# A nanobody against a Legionella NifU-like protein

The surface this nanobody covers lies mostly near the target's N-terminus, where a helix bearing two phenylalanines and several charged side chains runs into a loop, with a second helix nearby. The target is the NIF system FeS cluster assembly NifU N-terminal domain-containing protein of Legionella, and the sequence shown may be a single domain of it.

Target sequence: MIYNELVERCFFKPCHAGILDCSEPYTVHARAGYPGRSGHFDLYLQSDSGLIKKARFKAFGNPYLIAGLELLCEQVENSSLDGHPHFEHRELARRLDLPKNQQQLVFLIETGYLSAINHMKEKLGV

Starting nanobody: QVQLQESGGGLVQPGGSLRLSCAASGTISSNAPMGWYRQAPGKERELVASIKSNGELYYAESVEGRFTISRDNVKNTLYLQMNSLKPEDTAMYYCRDYDTGSWGQGTQVTVSS

Computed backbone of the complex, before any changes:
Amino acid sequence: MIYNELVERCFFKPCHAGILDCSEPYTVHARAGYPGRSGHFDLYLQSDSGLIKKARFKAFGNPYLIAGLELLCEQVENSSLDGHPHFEHRELARRLDLPKNQQQLVFLIETGYLSAINHMKEKLGV
Amino acid sequence: QVQLQESGGGLVQPGGSLRLSCAASGTISSNAPMGWYRQAPGKERELVASIKSNGELYYAESVEGRFTISRDNVKNTLYLQMNSLKPEDTAMYYCRDYDTGSWGQGTQVTVSS
């Protein structure tokens, strides 16, 4: 097996790949990374009644980046906005079984996550 | 169970093209995730291209723009069109069905002047 079971599931059968229409209420977008480096992505969040109701991503990168974003979206959907930001670097790296040369991916994912949460809180005035 | 058989490999000059085929026997869902991997001598097997369950395509950075993955659900066959081949593309190429974990036997691609 080249990747662990979690990475394979998240990469091959993603449920949160896609985009959201940011003209809709309480819907935000953040971008992280650069083309031609370790990868780049767009992250979308939509909230309703204090909950993150939808999280979606569009990523260009290796399976670890894509699986990490799928897992992030699984974790943030249906969570309370008041509980954010909350990002566990070591736990995400452990779950993905990241090789030493891929450890930077968790910081890239965090960058997009923090930006999206900040945009959401600004939009809501909190 | 699913059995996979790759074909279409061979010896080709740099800049040339090959099309690999992966014929599947048995029942495969029309949206089953599948992919092409390769293994060069002394290296680990690596994912080259895939079709995900939602229909999205993935390509490794080293082949983006040169390789095209496709699937014919009527013929139950996965394809890899390889253009602008380079010596570093030399490897044994394998097809995989993610749902069953099945691998094909591989087909050799050699790019040499």
């Amino acid at each position: 097996m080249i990747y662990n079971e979690l990475v394979e599931r998240c990469f091959f059968k993603p449920c949160h790949a896609g985009i959201l229409d940011c003209s809709e209420p309480y819907t935000v977008h953040a971008r992280a990374g650069y083309p031609g480096r370790s990868g780049h992505f767009d992250l979308y969040l939509q909230s309703d009644s204090g909950l993150i109701k939808k999280a979606r991503f569009k990523a260009f990168g290796n399976p670890y980046l894509i699986a990490g974003l799928e897992l992030l979206c699984e974790q943030v959907e249906n969570s309370s906005l008041d509980g954010h930001p909350h990002f566990e670097h070591r736990e995400l790296a452990r779950r993905l079984d990241l090789p030493k040369n891929q450890q930077q991916l968790v910081f890239l994912i965090e960058t997009g996550y923090l930006s999206a949460i900040n945009h959401m809180k600004e939009k809501l005035g909190v | 169970q699913v059995q996979l058989q790759e074909s279409g490999g061979g010896l080709v000059q740099p800049g040339g093209s090959l099309r690999l085929s992966c014929a599947a026997s048995g029942t495969i869902s029309s949206n089953a995730p599948m992919g092409w991997y390769r293994q060069a001598p002394g290296k680990e097997r690596e994912l080259v291209a895939s079709i995900k369950s939602n229909g999205e395509l993935y390509y490794a950075e080293s082949v983006e723009g040169r390789f095209t993955i496709s699937r014919d659900n009527v013929k139950n066959t996965l394809y890899l069109q390889m253009n602008s081949l380079k010596p570093e593309d030399t490897a044994m190429y394998y097809c995989r069905d993610y749902d069953t974990g099945s691998w094909g036997q591989g087909t050799q691609v050699t790019v040499s002047s």

Numbering runs sequentially along each chain and follows no antibody scheme. All structures and effects here come from computation, with no experiment behind them. Every replacement is made in the binder, and each mutant is compared with the baseline, the best design up to that point.

## Mutant 1: Pro33 to Trp, Tyr58 to Phe

Changing Pro33 to Trp in CDR1 and Tyr58 to Phe in CDR2 gives a much poorer predicted binder. In the baseline, Pro33 rests against the target's Phe12 and Lys13, and Tyr58 against its Phe11, Pro63 and Ile66. The mutant has no reliable pose. Adding a bulky indole seems more disruptive than removing a hydroxyl, but the pair cannot separate the two effects.

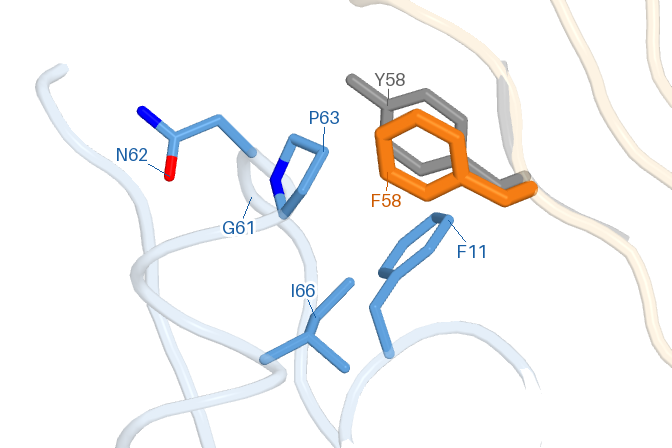
Tyr58 to Phe laid onto the earlier pose near target Phe11, Pro63 and Ile66, with the old side chain gray, the new one orange and target residues blue. Dashes in these pictures mark polar contacts in a single prediction; the text goes by what most predictions agree on, which may be fewer bonds.

## Mutant 2: Pro33 to Gln, Lys52 to Trp

With Pro33 to Gln and the CDR2 replacement Lys52 to Trp, the design underperforms badly in silico. Lys52 lies along target Phe11, Phe12 and Pro14, so both original residues border Phe12. Both new side chains are larger and may crowd that ring, and no dependable complex emerges.

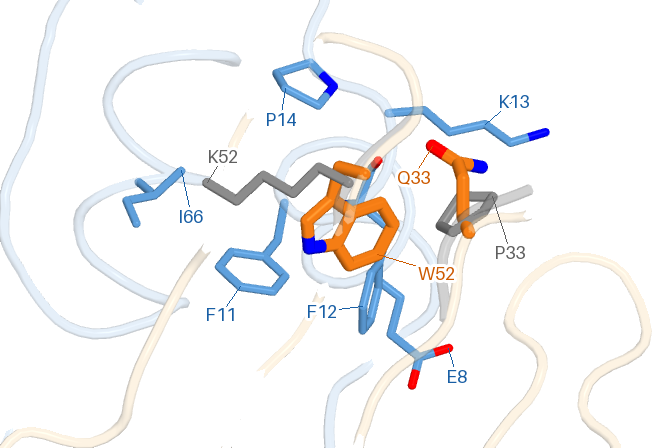
Lys52 to Trp and Pro33 to Gln laid onto the earlier pose, around target Phe11, Phe12, Lys13 and Pro14.

## Mutant 3: Tyr98 to Val

Tyr98 to Val, in CDR3, yields a better predicted binder. The tyrosine touches target Glu8, Phe12 and Lys13 and forms a hydrogen bond with the backbone of Arg9. Valine keeps only Glu8 and Phe12, while the binder's framework Leu47 now also reaches Phe12. A compact nonpolar side chain may let the binder settle differently around that ring, though the contacts alone do not explain the gain. Val98 enters the baseline.

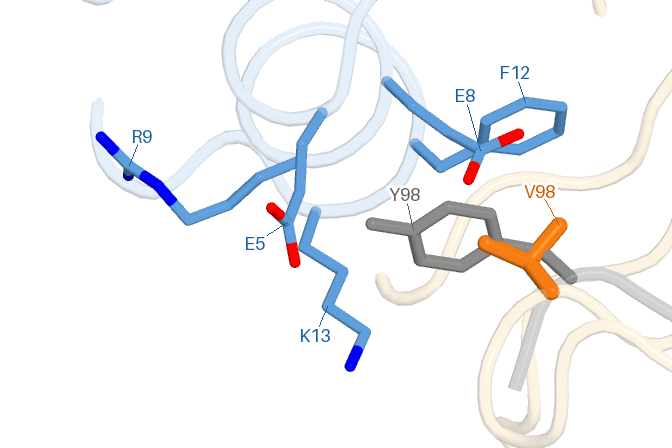
Tyr98 to Val beside target Glu8, Arg9, Phe12 and Lys13.

## Mutant 4: Lys52 to Trp

Lys52 to Trp on its own is expected to make a far weaker binder. The lysine's contacts with target Phe11, Phe12 and Pro14 give way to an uncertain pose. A flexible chain can thread between these rings, where a broad, rigid indole probably cannot. This replacement could account for mutant 2, leaving the effect of Gln33 unknown.

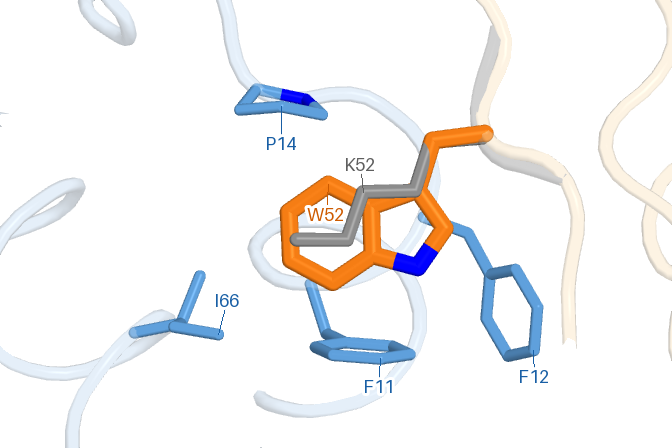
Lys52 to Trp laid onto the earlier pose, among target Phe11, Phe12 and Pro14.

## Mutant 5: Ser29 to Pro, Lys52 to Asn

Combining Ser29 to Pro in CDR1 with Lys52 to Asn outperforms the baseline in silico. Position 29 makes no lasting contact with the target before or after. Asn52 retains only target Phe12 of the lysine's three partners, but the binder's Asn54 gains a hydrogen bond to the backbone of target Pro14. Binder Arg45 and Val98 lose contact with target Ile2 and Glu8, respectively.

The shorter residue at 52 may let CDR2 approach more closely, and proline may stiffen CDR1. Neither can take sole credit, and both are carried forward.

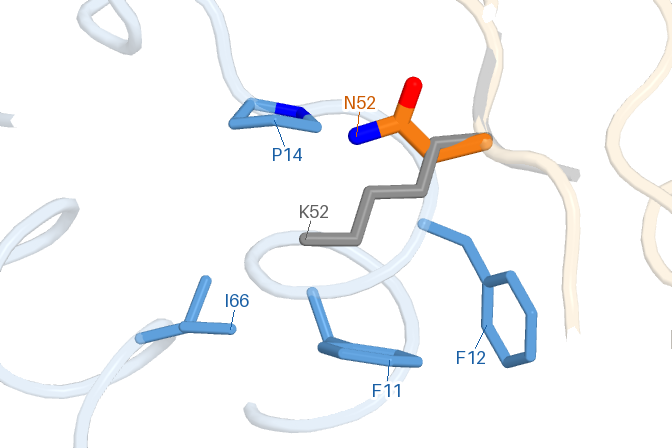
Lys52 to Asn next to target Phe11, Phe12 and Pro14.

## Mutant 6: Asn54 to Ser, Glu56 to Thr

The CDR2 pair Asn54 to Ser and Glu56 to Thr makes a poorer predicted binder. Asn54 had its hydrogen bond to target Pro14, while Glu56 only grazed Pro14 and Ala17. Neither shorter side chain stays in touch with the target. The lost hydrogen bond is a plausible cost, although it is not tested alone.

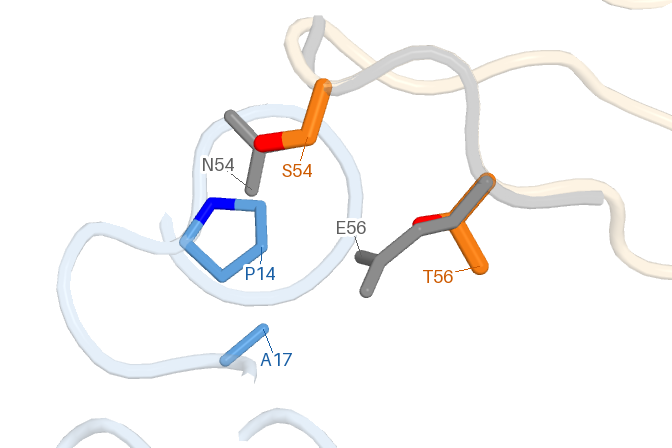
Asn54 to Ser and Glu56 to Thr near target Pro14 and Ala17.

## Mutant 7: Ser50 to Asp, Glu56 to Asp

When CDR2 takes Ser50 to Asp and Glu56 to Asp, the expected result is a much weaker binder. Ser50 sits against target Phe12, and Glu56 merely brushes the edge of the site. The mutant cannot be placed with confidence. Burying a carboxylate against an aromatic face is costly, so Asp50 is the likelier cause.

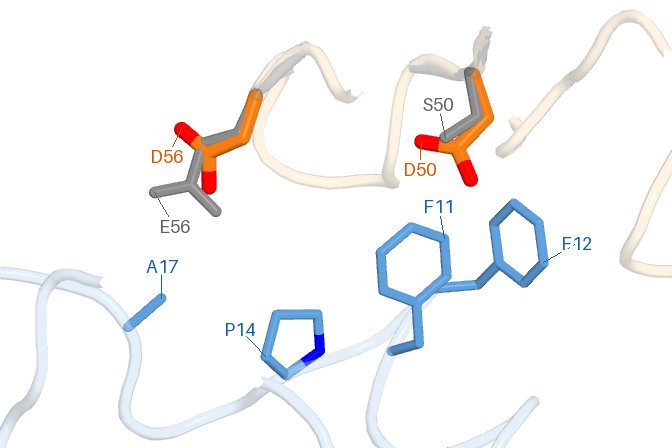
Ser50 to Asp and Glu56 to Asp laid onto the earlier pose, with target Phe11, Phe12, Pro14 and Ala17.

## Mutant 8: Val98 to Lys, Asp99 to Asn

Val98 to Lys together with Asp99 to Asn, both in CDR3, underperforms by a wide margin in silico. In the baseline, Val98 covers target Phe12 and Asp99 forms a salt bridge with target Lys13. The pair removes a negative charge and adds a positive one near that lysine, which may explain why no credible pose remains.

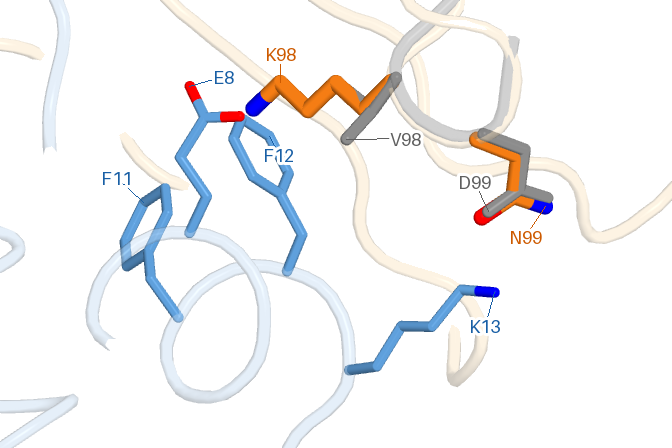
Asp99 to Asn and Val98 to Lys laid onto the earlier pose, near target Glu8, Phe12 and Lys13.

## Mutant 9: Asn54 to Trp

Replacing Asn54 with Trp produces a poorer predicted binder. Tryptophan still makes a hydrogen bond to the backbone of target Pro14 and also leans on that proline. The contacts therefore do not explain the decline, and they show that an extra contact need not help.

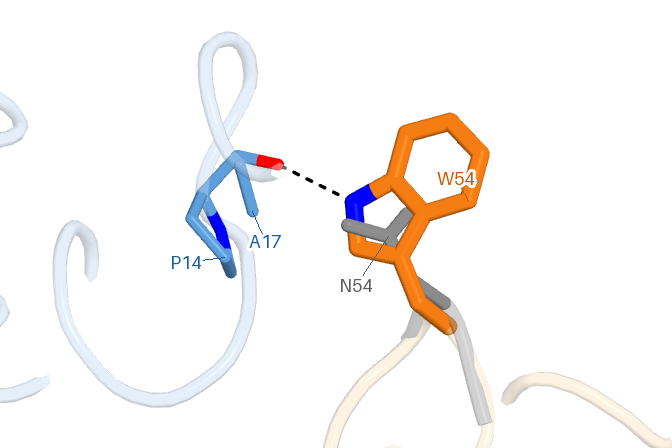
Asn54 to Trp beside target Pro14 and Ala17.

## Mutant 10: Glu56 to Lys, Tyr58 to Thr

A design carrying Glu56 to Lys and Tyr58 to Thr is expected to be a far weaker binder. Glu56 skims target Pro14 and Ala17, and Tyr58 lies against target Phe11 and Pro63. With the charge reversed at one position and the ring removed at the other, the binder has no trustworthy placement. Either change could contribute.

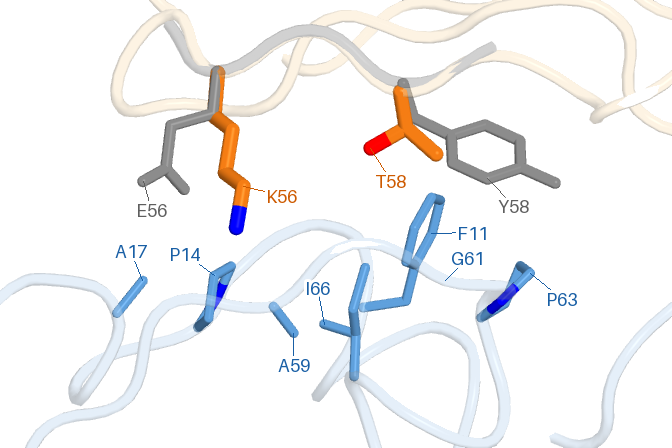
Tyr58 to Thr and Glu56 to Lys laid onto the earlier pose, with target Phe11, Pro14, Ala17 and Pro63.

## Mutant 11: Tyr58 to Thr

Tyr58 to Thr alone underperforms in silico. Threonine still meets target Phe11, but it loses Pro63 and gains nothing in exchange, a likely reason for the drop. The decline is milder than in mutant 10, which suggests that Lys56 added harm there despite its peripheral position.

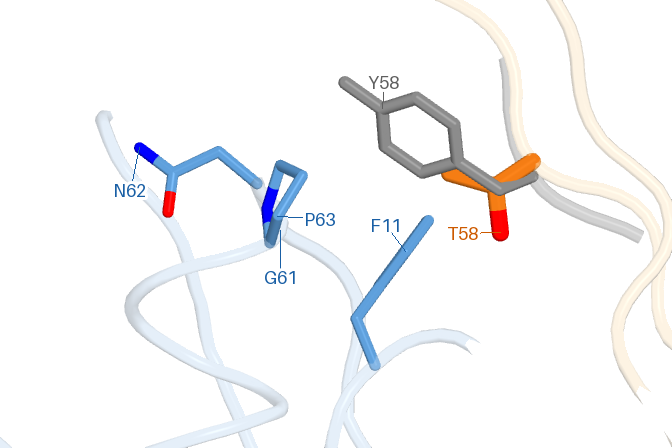
Tyr58 to Thr near target Phe11, Gly61 and Pro63.

## Mutant 12: Tyr58 to Asn, Val98 to Tyr

Pairing Tyr58 to Asn with Val98 to Tyr gives a better predicted binder. Like threonine, Asn58 keeps target Phe11 and gives up Pro63, but it adds a hydrogen bond to the backbone of target Gly61. The restored Tyr98 spans target Glu8, Phe12 and Lys13, where valine reached only Phe12. Binder Ser50 also picks up target Phe11.

The new hydrogen bond may compensate for the missing ring at 58. Because valine was favored at 98 in an earlier background, tyrosine's share is uncertain. Both replacements join the baseline.

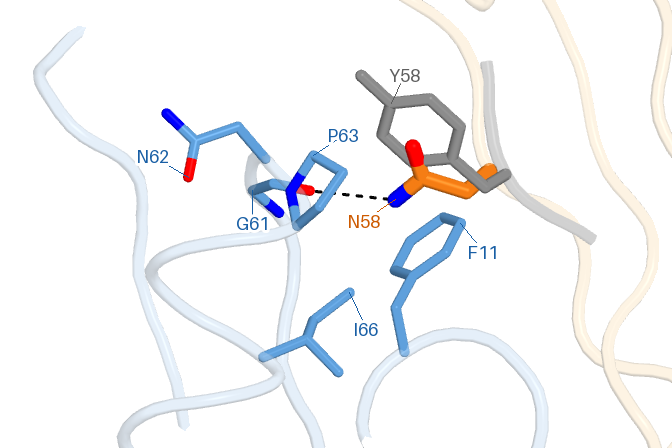
Tyr58 to Asn among target Phe11, Gly61 and Pro63.

## Mutant 13: Ser53 to Asn

Ser53 to Asn, in CDR2, leaves the design about level in silico. Both residues form a main-chain hydrogen bond with target Phe12 and touch target Lys13. Serine's second hydrogen bond to the Phe12 backbone disappears with little effect, suggesting that the main-chain pairing matters more. The baseline keeps Ser53.

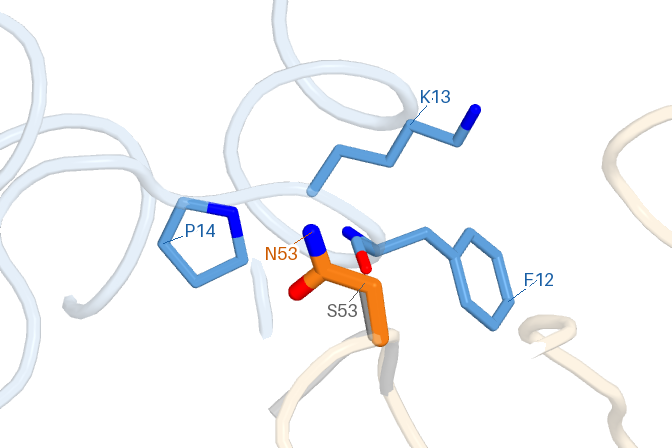
Ser53 to Asn alongside target Phe12, Lys13 and Pro14.

## Mutant 14: Tyr98 to His, Asp99 to Ser

Tyr98 to His with Asp99 to Ser is a much poorer predicted binder. Histidine holds on to target Phe12 but loses Glu8 and Lys13, and serine gives up the salt bridge to Lys13 without finding another partner. Valine managed at 98 with similarly few contacts, and mutant 8 also lacked Asp99. Suspicion thus falls on the lost charge, though Asp99 is never replaced alone.

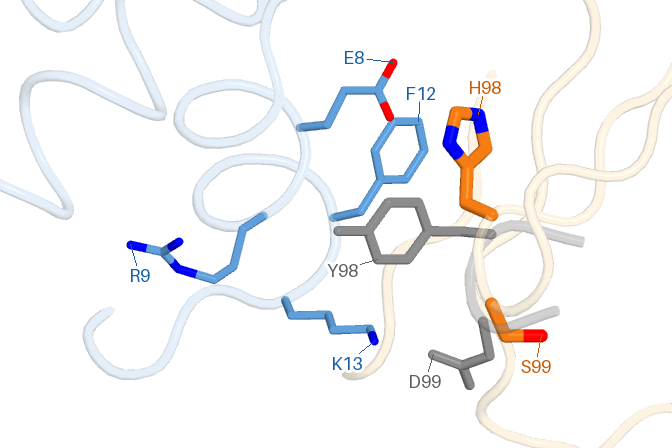
Tyr98 to His and Asp99 to Ser facing target Glu8, Phe12 and Lys13.

## Mutant 15: Pro33 to Tyr

The single replacement Pro33 to Tyr sharply underperforms in silico. Proline fits against target Phe12 and Lys13, whereas the tyrosine variant finds no convincing pose. There is probably little room here, or the loop needs proline's rigidity. Either reading also fits the mutants that carried Trp33 and Gln33.

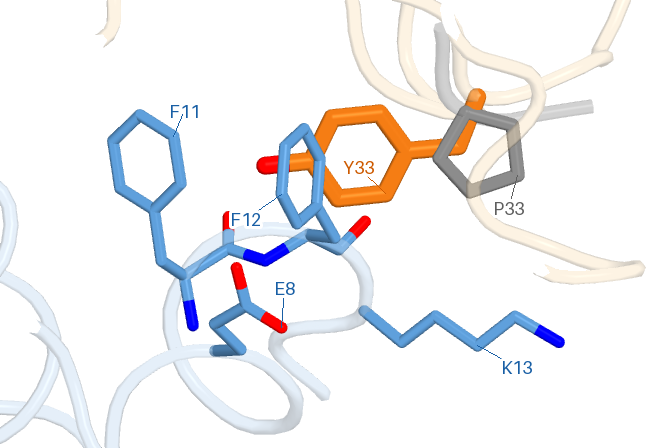
Pro33 to Tyr laid onto the earlier pose, by target Phe12 and Lys13.

## Mutant 16: Glu56 to Ser, Arg96 to Ile

Glu56 to Ser plus the CDR3 replacement Arg96 to Ile is expected to yield a much weaker binder. Glu56 has only glancing contact with target Pro14, Ala17 and Lys58, while Arg96 forms a salt bridge with target Glu8. Isoleucine cannot pair with that carboxylate, a plausible reason why the modelled pose becomes unreliable, although Ser56 may contribute.

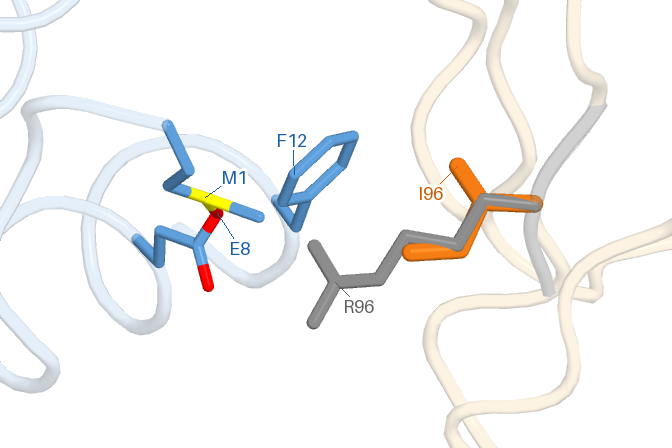
Arg96 to Ile laid onto the earlier pose, near target Met1, Glu8 and Phe12.

## Mutant 17: Asn54 to Gly, Arg96 to Leu

With Asn54 to Gly and Arg96 to Leu, the nanobody is a far poorer predicted binder. Both the hydrogen bond to target Pro14 and the salt bridge to target Glu8 vanish. The binder adopts a different pose, with Gly54 off the target and Leu96 against target Phe107. The two polar links probably help set the original orientation.

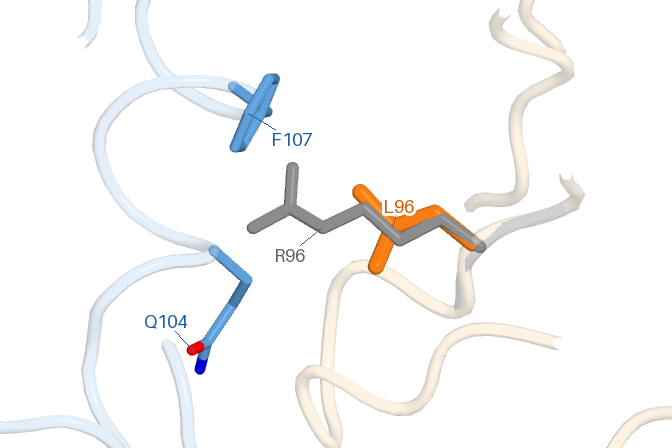
Arg96 to Leu, with the old binder laid onto the new pose, near target Gln104 and Phe107.

## The best design

Mutant 12 is the best overall, a far better predicted binder than the starting nanobody, and its interface is modelled with confidence. It carries Ser29 to Pro, Lys52 to Asn and Tyr58 to Asn, with position 98 back at tyrosine.

Final nanobody: QVQLQESGGGLVQPGGSLRLSCAASGTIPSNAPMGWYRQAPGKERELVASINSNGELNYAESVEGRFTISRDNVKNTLYLQMNSLKPEDTAMYYCRDYDTGSWGQGTQVTVSS

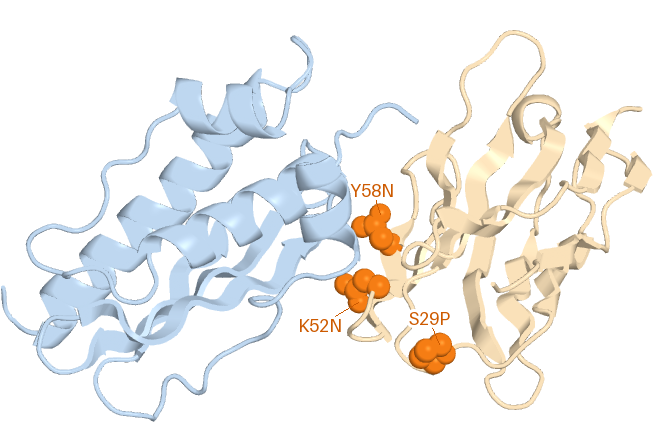
The final complex, with the target pale blue, the binder pale orange and side chains that differ from the start as orange spheres.

## What this target wants from a binder

The predictions favor a close fit around target Phe11 and Phe12. Binder Pro33, Ser50, Asn52 and Tyr98 surround Phe12, while Leu47, Ser50 and Asn58 meet Phe11. Compact, uncharged residues suit 33, 50 and 52, and either valine or tyrosine can serve at 98, depending on the background.

Around this core, the modelled binder forms hydrogen bonds with the target's backbone: Ser53 to Phe12, Asn54 to Pro14, Asn58 to Gly61 and framework Arg45 to Met1. Asparagine is the favored choice at 54 and, alongside Tyr98, at 58, while position 53 accepts serine or asparagine. Two salt bridges, binder Arg96 to target Glu8 and binder Asp99 to target Lys13, appear worth keeping. Every mutant lacking either fares far worse, though each also carries a second replacement.

The predictions disfavor large aromatic residues at 33, 52 and 54, and threonine at 58. On evidence from pairs only, they also argue against an acid at 50 and lysine at 56 or 98.